Scientist: The target is a J domain-containing protein from asterids: MDCNRDEALRAKKIAEDKLVKKDFTVARKFALKARNLFPGLEGINQLLTTLDVYISGENKINGEVDWYGVLGVNSSCDDQTIRKQYRKLVLLLHPDKNKIVGADGAFKLLSEAWSLLSVTAKRFAYNQRRGSREIQQKVPMQAGGPSAASFANGYHNVAKLILSGPFVIGA

The starting minibinder is: MSEPTEEDLREMREVLRIILSRYARLKRKGELDPRLDEEVEFMIVDAVRFLYGPEVAAEMRAELRRRRQ

Here is the predicted structure of the unmutated complex.
């Protein structure tokens, strides 16, 4: 047990070093080795997910990043699947719990993928550039389903809480 | 269209917390270029719209833009 855990920690450290040097494919090989040696290794699944985001970010289709690949979904998936996968990936990038090397860069890629794929018109245009033969007749719409929080002037207090409390954005 | 479950709302509240923390960290480090700033603003506003509706989201967007300048 101690032998396999120590070897897994060593492999994880090599993977992190390779990630810093932007050698993502080799980093992934060592991260997989670490997980195979000790599947419960702390942070190993987050590191592998981070590396998959980076690797997908280098993959190009018709000169553009494969943003579906960045989110780990098929280009044919519905908007609900995109949103669920986006949430899953953001949750893995928890800044206080993980000291995952490369988390900031993965977050930047996720922000770009989301800003493009979550807006129906942008997604439609991207799909046309990605594959000229897969022209969708209509743009899927998330019709306004406001979860109206009608909790007694809640909107004013929420804005104040988000911007003033422990989540204050440093200027 | 599917309606959000209570679990979906709980997850999105945590997602928003993470986005705000990452945004603040990137801003403190000076790593928030204008393009990324707009993308993260969109992420924040989208999460707020999902949780609290379009009126609160519009106020959040206006406040984020005021703080940018």
């Amino acid at each position: 047990m101690d032998c396999n855990r120590d070897e897994a920690l060593r492999a994880k450290k090599i993977a992190e070093d390779k990630l810093v040097k932007k050698d993502f494919t080799v980093a992934r090989k060592f991260a997989l080795k670490a997980r195979n040696l000790f599947p419960g290794l702390e942070g190993i699944n987050q590191l592998l997910t981070t590396l998959d985001v980076y690797i997908s970010g280098e993959n190009k289709i018709n000169g553009e990043v494969d943003w579906y690949g960045v989110l780990g979904v098929n280009s044919s998936c519905d908007d609900q699947t995109i949103r669920k996968q986006y949430r899953k990936l953001v949750l893995l990038l928890h800044p206080d719990k993980n000291k995952i090397v490369g988390a900031d860069g993965a977050f930047k890629l996720l922000s770009e993928a989301w800003s493009l794929l979550s807006v129906t018109a942008k997604r439609f245009a991207y799909n046309q550039r990605r594959g000229s033969r897969e022209i969708q007749q209509k743009v899927p719409m998330q019709a306004g389903g406001p979860s109206a929080a009608s909790f007694a002037n809640g909107y004013h207090n929420v804005a104040k809480l988000i911007l003033s409390g422990p989540f204050v954005i440093g200027a | 269209m599917s309606e959000p479950t209570e679990e979906d709302l709980r997850e999105m509240r945590e997602v928003l917390r993470i986005i705000l923390s990452r945004y603040a960290r990137l801003k403190r480090k000076g790593e928030l270029d204008p393009r990324l700033d707009e993308e993260v603003e969109f992420m924040i506003v989208d999460a707020v719209r999902f949780l609290y509706g379009p009126e609160v989201a519009a106020e959040m967007r206006a406040e984020l833009r005021r703080r940018r300048q």

All structures and binding outcomes here are computed predictions, not measurements.

What comes of giving the binder methionine in place of Leu26, threonine in place of Val56 and tryptophan in place of Glu63?

Colleague: This mutant ranks worse than the starting design, our template. In helix 1, position 26 trades target Asp104 for Lys108. In helix 3, position 56 moves from target Tyr155 to Val158, and 63 from Leu163 to Ile162 and Phe167. The whole binder shifts, and no single edit can be blamed.

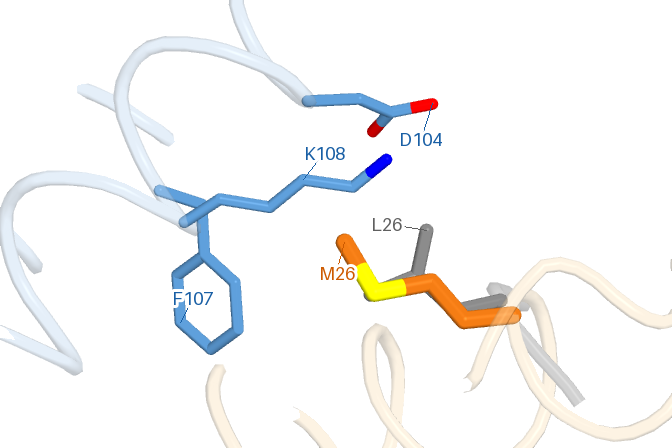
Methionine (orange) in place of Leu26 (gray), with target Asp104, Phe107 and Lys108 (blue). Only one of the repeated predictions is pictured each time, with dashes for its possible hydrogen bonds; the text counts only contacts that most of the models share.

Scientist: And lysine in place of Arg17, glutamine in place of Arg22 and Arg35, and proline in place of Glu63?

Colleague: That ranks far worse, with no reliable placement on the target. Arg22 and Arg35 form salt bridges to target Asp104 and Glu112 in the template. Removing those charges may hurt, and proline may disrupt helix 3.

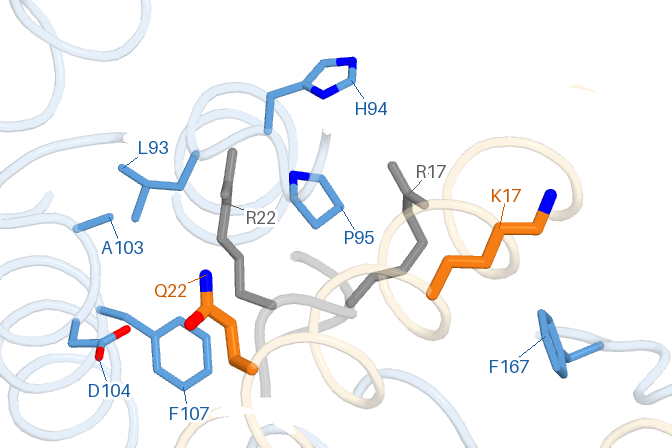
Glutamine in place of Arg22 and lysine in place of Arg17, with target Asp104, Phe107 and Phe167.

Scientist: What about glutamine in place of Leu26?

Colleague: It ranks worse. Leucine rests against target Asp104 and Phe107, whereas glutamine finds no lasting partner and the binder moves. Nonpolar packing here seems useful to this template.

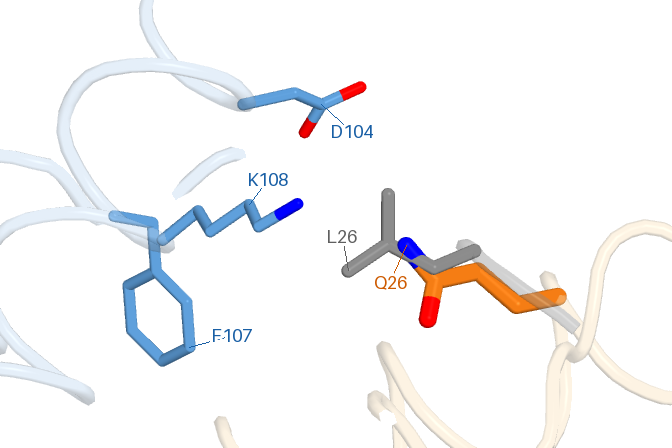
Glutamine in place of Leu26, with target Asp104, Phe107 and Lys108.

Scientist: Tyrosine in place of Met1?

Colleague: The mutant ranks far worse. The terminal methionine touches target Gln142, and with tyrosine the binder's placement becomes uncertain. That contact hardly explains so large a drop.

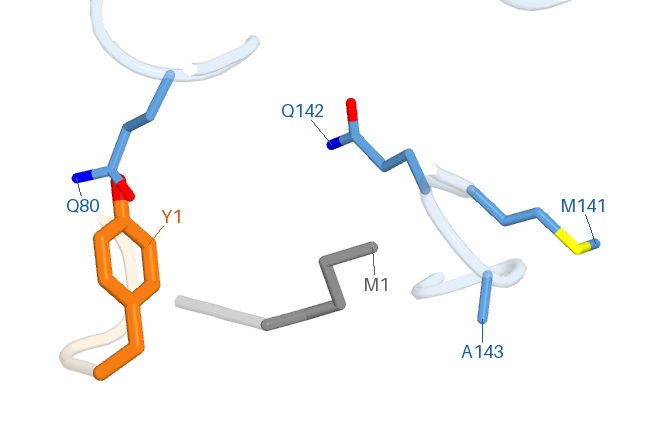
Tyrosine in place of Met1, overlaid on the template's pose, with target Met141 and Gln142.

Scientist: How about glutamine in place of Met1, methionine in place of Ala24, valine in place of Leu26 and isoleucine in place of Phe50?

Colleague: Together they rank far worse, and no dependable pose emerges. They alter side chains that meet target Gln142, Phe107 and Arg83, but their effects can't be separated.

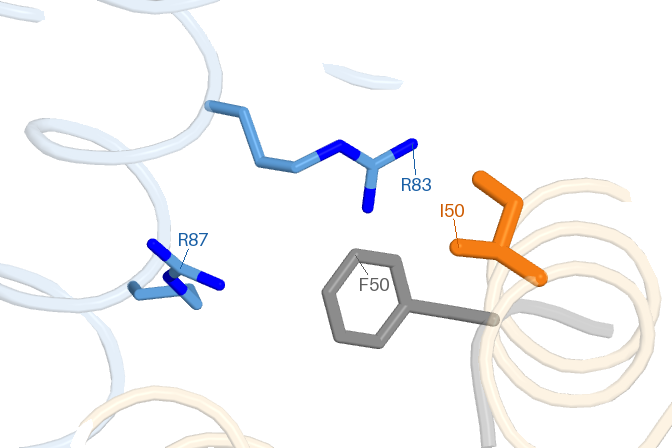
Isoleucine in place of Phe50, overlaid on the template's pose, with target Arg83 and Arg87.

Scientist: Glutamine in place of Glu11, Arg25 and Leu64, with leucine in place of Phe42?

Colleague: This also ranks far worse, without a trustworthy pose. Neutral glutamine cannot reproduce the salt bridges from Glu11 to target Arg87 and from Arg25 to target Asp104, which may contribute. Phe42, lying against target Trp114, changes too, so the cause stays open.

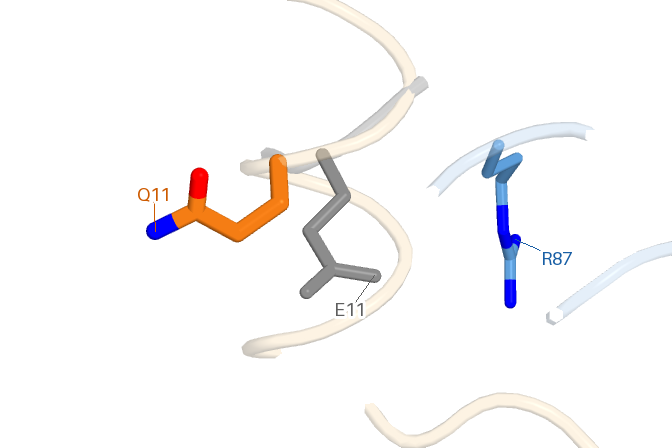
Glutamine in place of Glu11, overlaid on the template's pose, with target Arg87.

Scientist: What does methionine in place of Glu63 do?

Colleague: It ranks far worse. Glu63 lies against target Leu163, and the mutant has no convincing docking position. Methionine should suit a leucine neighbour, so the contact doesn't explain this.

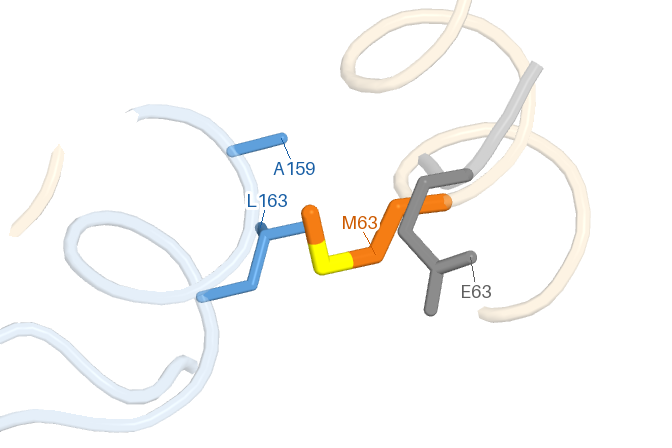
Methionine in place of Glu63, overlaid on the template's pose, with target Ala159 and Leu163.

Scientist: And threonine in place of Glu14, leucine in place of Met43 and tyrosine in place of Leu51?

Colleague: That combination ranks far worse. Position 14 loses its hydrogen bond to target His94. In helix 2, position 43 keeps target Tyr86 but exchanges Phe107 and Ser111 for Trp114 as the binder shifts, while 51 stays off the interface. Branched leucine may fit less well than flexible methionine, though that edit isn't isolated.

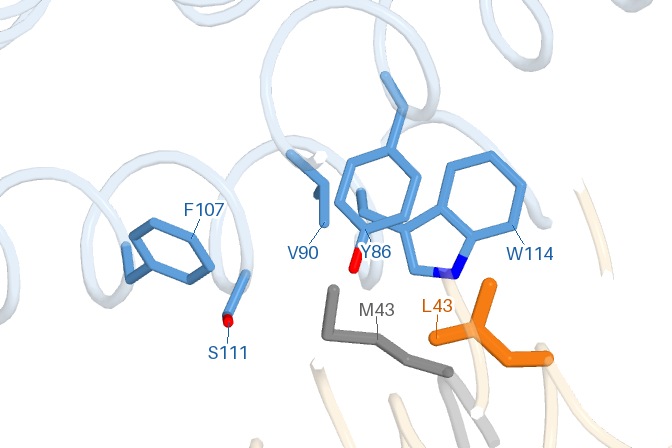
Leucine in place of Met43, with target Tyr86, Phe107, Ser111 and Trp114.

Scientist: Lysine in place of Arg35?

Colleague: This ranks better and becomes the template. Lysine keeps helix 2's salt bridge to target Glu112, as its positive charge allows. Some contacts elsewhere disappear, including Phe50's with target Arg83, so the gain has no evident explanation.

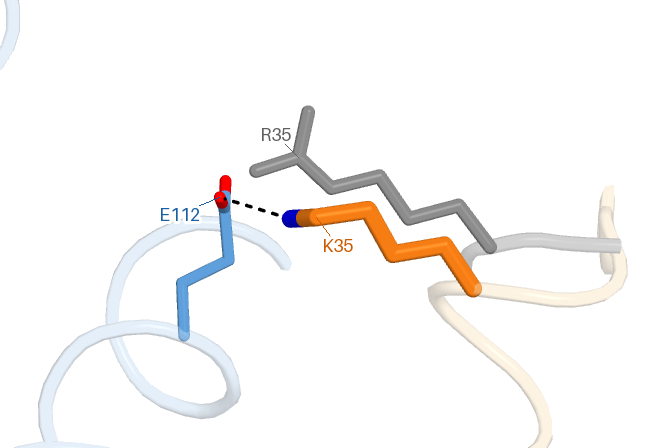
Lysine in place of Arg35, with target Glu112.

Scientist: What about alanine in place of Val15, aspartate in place of Glu31 and asparagine in place of Glu63?

Colleague: They rank worse than the new template. Val15 nestles among target Arg87, Val90 and Leu91, while alanine reaches only Val90. Position 63 leaves target Lys160 and Leu163 for Ile162. Lost packing may outweigh any relief from moving loop residue 31's negative charge away from target Asp104.

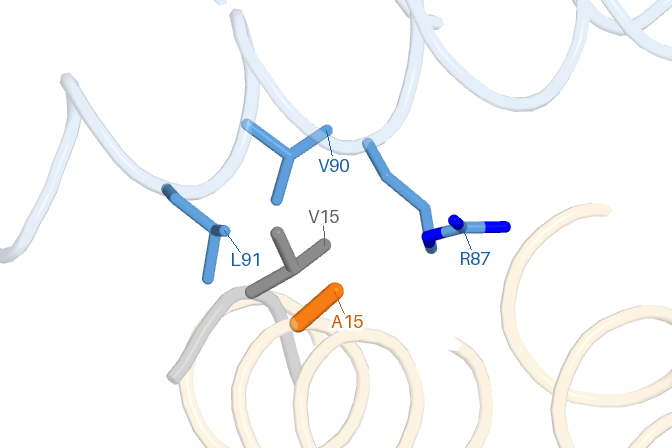
Alanine in place of Val15, with target Arg87, Val90 and Leu91.

Scientist: Lysine in place of Arg17, phenylalanine in place of Arg22 and leucine in place of Val40?

Colleague: The mutant ranks better, and all three edits enter the template. Position 22 gives up its salt bridge to target Asp104 and its hydrogen bond to Leu93's backbone. In a shifted pose, the ring lies against target Pro95, Asp104, Phe107 and Lys108, and its backbone hydrogen-bonds to Asp96. Lys17 and Leu40 make little contact. An aromatic ring plausibly suits the proline and phenylalanine there, but the gain belongs to the set.

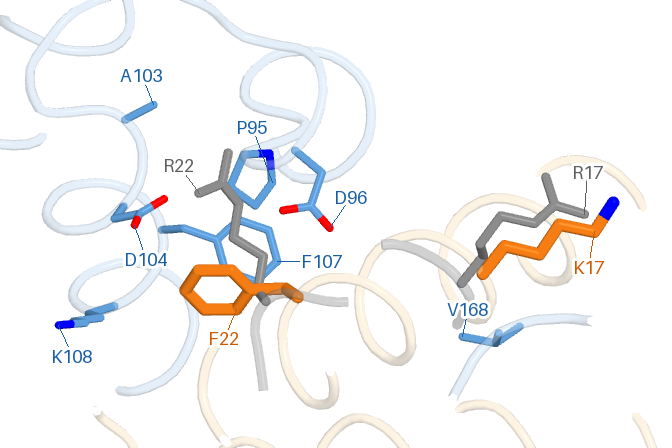
Phenylalanine in place of Arg22 and lysine in place of Arg17, with target Pro95, Asp96, Asp104 and Phe107.

Scientist: And alanine in place of Ile18, glutamine in place of Leu26 and Glu39, and histidine in place of Phe42?

Colleague: These rank better and are all carried forward. Gln39 keeps the hydrogen bond to target Ser111 while removing a negative charge beside Glu112, probably easing repulsion. His42 swaps packing around target Trp114 for a hydrogen bond to Ser118, and Ala18 retains only target His94. Gln26 now hydrogen-bonds to target Asp104. Since that edit hurts alone in the starting design, either its surroundings matter or the others compensate.

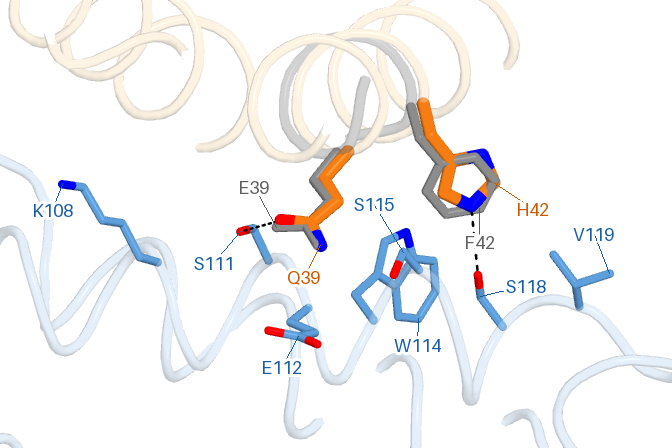
Glutamine in place of Glu39 and histidine in place of Phe42, with target Ser111, Glu112, Trp114 and Ser118.

Scientist: How about glutamine in place of Val15 and Tyr52, with tyrosine in place of Phe22 and Phe50?

Colleague: That ranks far worse. Gln15 and Tyr22 add hydrogen bonds to the target backbone, but position 22 loses target Lys108, as does the binder's Glu31. Positions 50 and 52 keep their neighbours. Burying polar groups at nonpolar sites may cost more than the new bonds return.

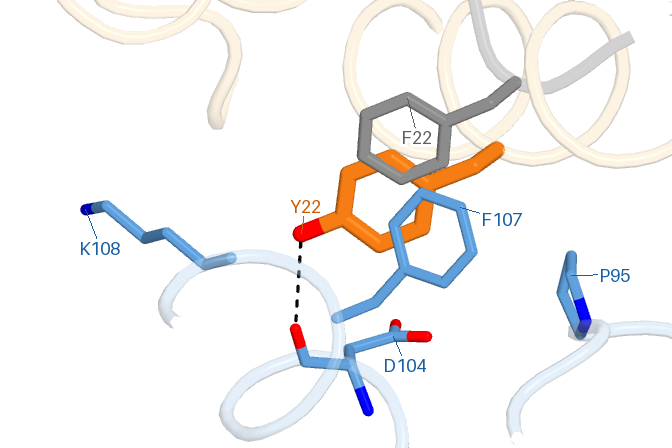
Tyrosine in place of Phe22, with target Pro95, Asp104, Phe107 and Lys108.

Scientist: Valine in place of Ala18, methionine in place of Phe22 and glutamate in place of Asp46?

Colleague: This mutant ranks far worse as well. Val18 gains target Val90, but Met22 misses target Asp104 and Lys108, and Glu46 loses the salt bridge to target Arg83. As glutamate keeps the charge, that bridge may depend on side-chain length.

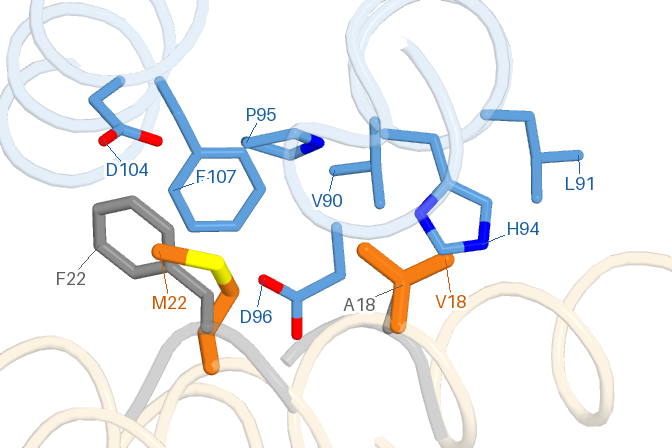
Methionine in place of Phe22 and valine in place of Ala18, with target Val90, His94, Pro95 and Phe107.

Scientist: What of asparagine in place of Met1, tyrosine in place of Phe50 and alanine in place of Glu59?

Colleague: It ranks about the same, so the template stays. Position 1 has no stable partner either way. Tyr50 settles against target Arg87, while Ala59 largely lets go of target Tyr155 and His156. These effects may be small or may cancel.

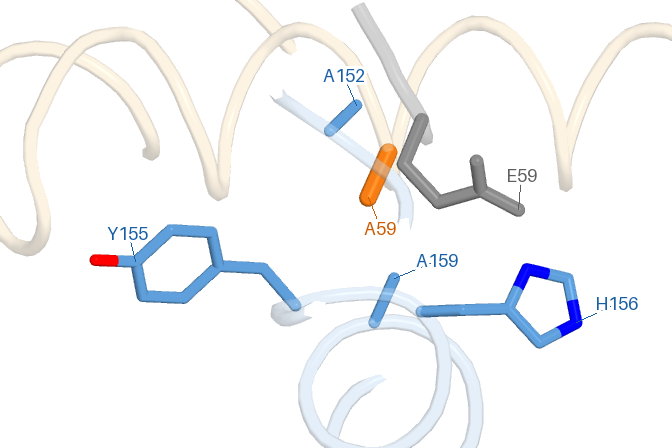
Alanine in place of Glu59, with target Tyr155, His156 and Ala159.

Scientist: Valine in place of Phe22, glutamine in place of Asp46 and alanine in place of Met60?

Colleague: Those rank far worse. Val22 holds only target Pro95 and Phe107, Gln46 lacks the bridge to target Arg83, and Ala60 keeps target Leu163 but loses Ala159 and Ile162. Smaller side chains and a missing charge could each contribute.

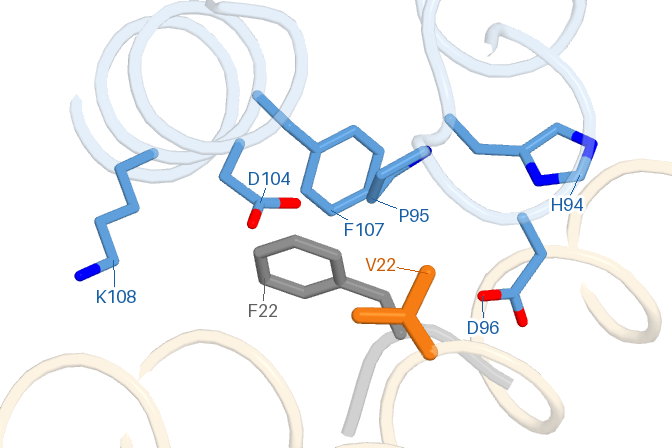
Valine in place of Phe22, with target Pro95, Asp104, Phe107 and Lys108.

Scientist: And phenylalanine in place of Leu16, leucine in place of Val56 and methionine in place of Glu59?

Colleague: The ranking is essentially unchanged, and the edits aren't kept. Phe16 makes fuller contact with target Ile162, while positions 56 and 59 only graze target Tyr155 and His156. Extra nonpolar bulk seems to bring no net benefit here.

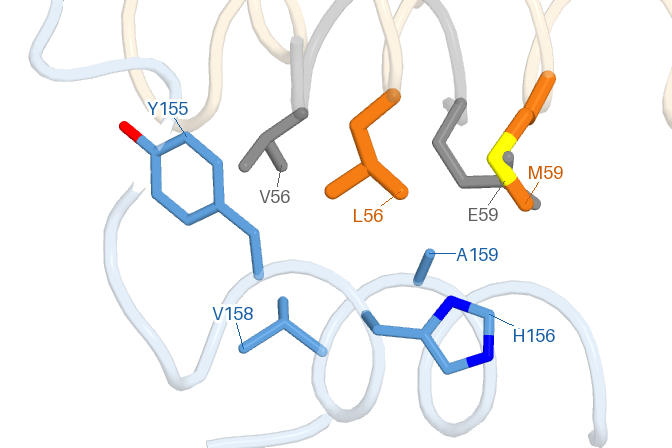
Methionine in place of Glu59 and leucine in place of Val56, with target Tyr155, His156 and Val158.

Scientist: Which design is best overall?

Colleague: The template carrying Lys17, Ala18, Phe22, Gln26, Lys35, Gln39, Leu40 and His42, which ranks far better than the start and has a confidently predicted interface: MSEPTEEDLREMREVLKAILSFYARQKRKGELDPKLDEQLEHMIVDAVRFLYGPEVAAEMRAELRRRRQ

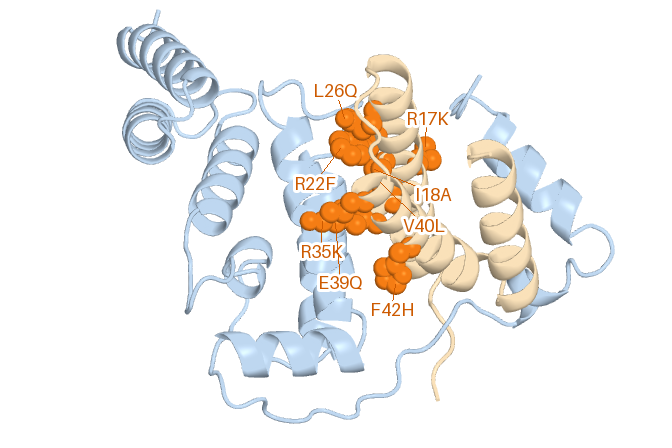
The final complex, with the target pale blue, the binder pale orange and side chains that differ from the start as orange spheres.

Scientist: What does this target want from a binder?

Colleague: On helix 1, the predictions favor nonpolar valine at 15 against target Val90 and Leu91, and phenylalanine at 22 against target Pro95 and Phe107. Complementary charges flank them, with Glu11 facing target Arg87, and Arg25 and Lys29 facing target Asp104.

On helix 2, they favor lysine at 35 and neutral glutamine at 39 near target Glu112, a hydrogen-bonding side chain at 42 for target Ser118, methionine at 43 against target Tyr86 and Phe107, and short, acidic aspartate at 46 for target Arg83. On helix 3, they favor keeping Met60 over target Ile162 and Leu163, with Glu63 alongside.

They argue against shrinking 15 or 22 or making them polar, and against replacing Asp46 or Glu63. Most of those edits come in groups, so the preferences at individual positions remain inferences.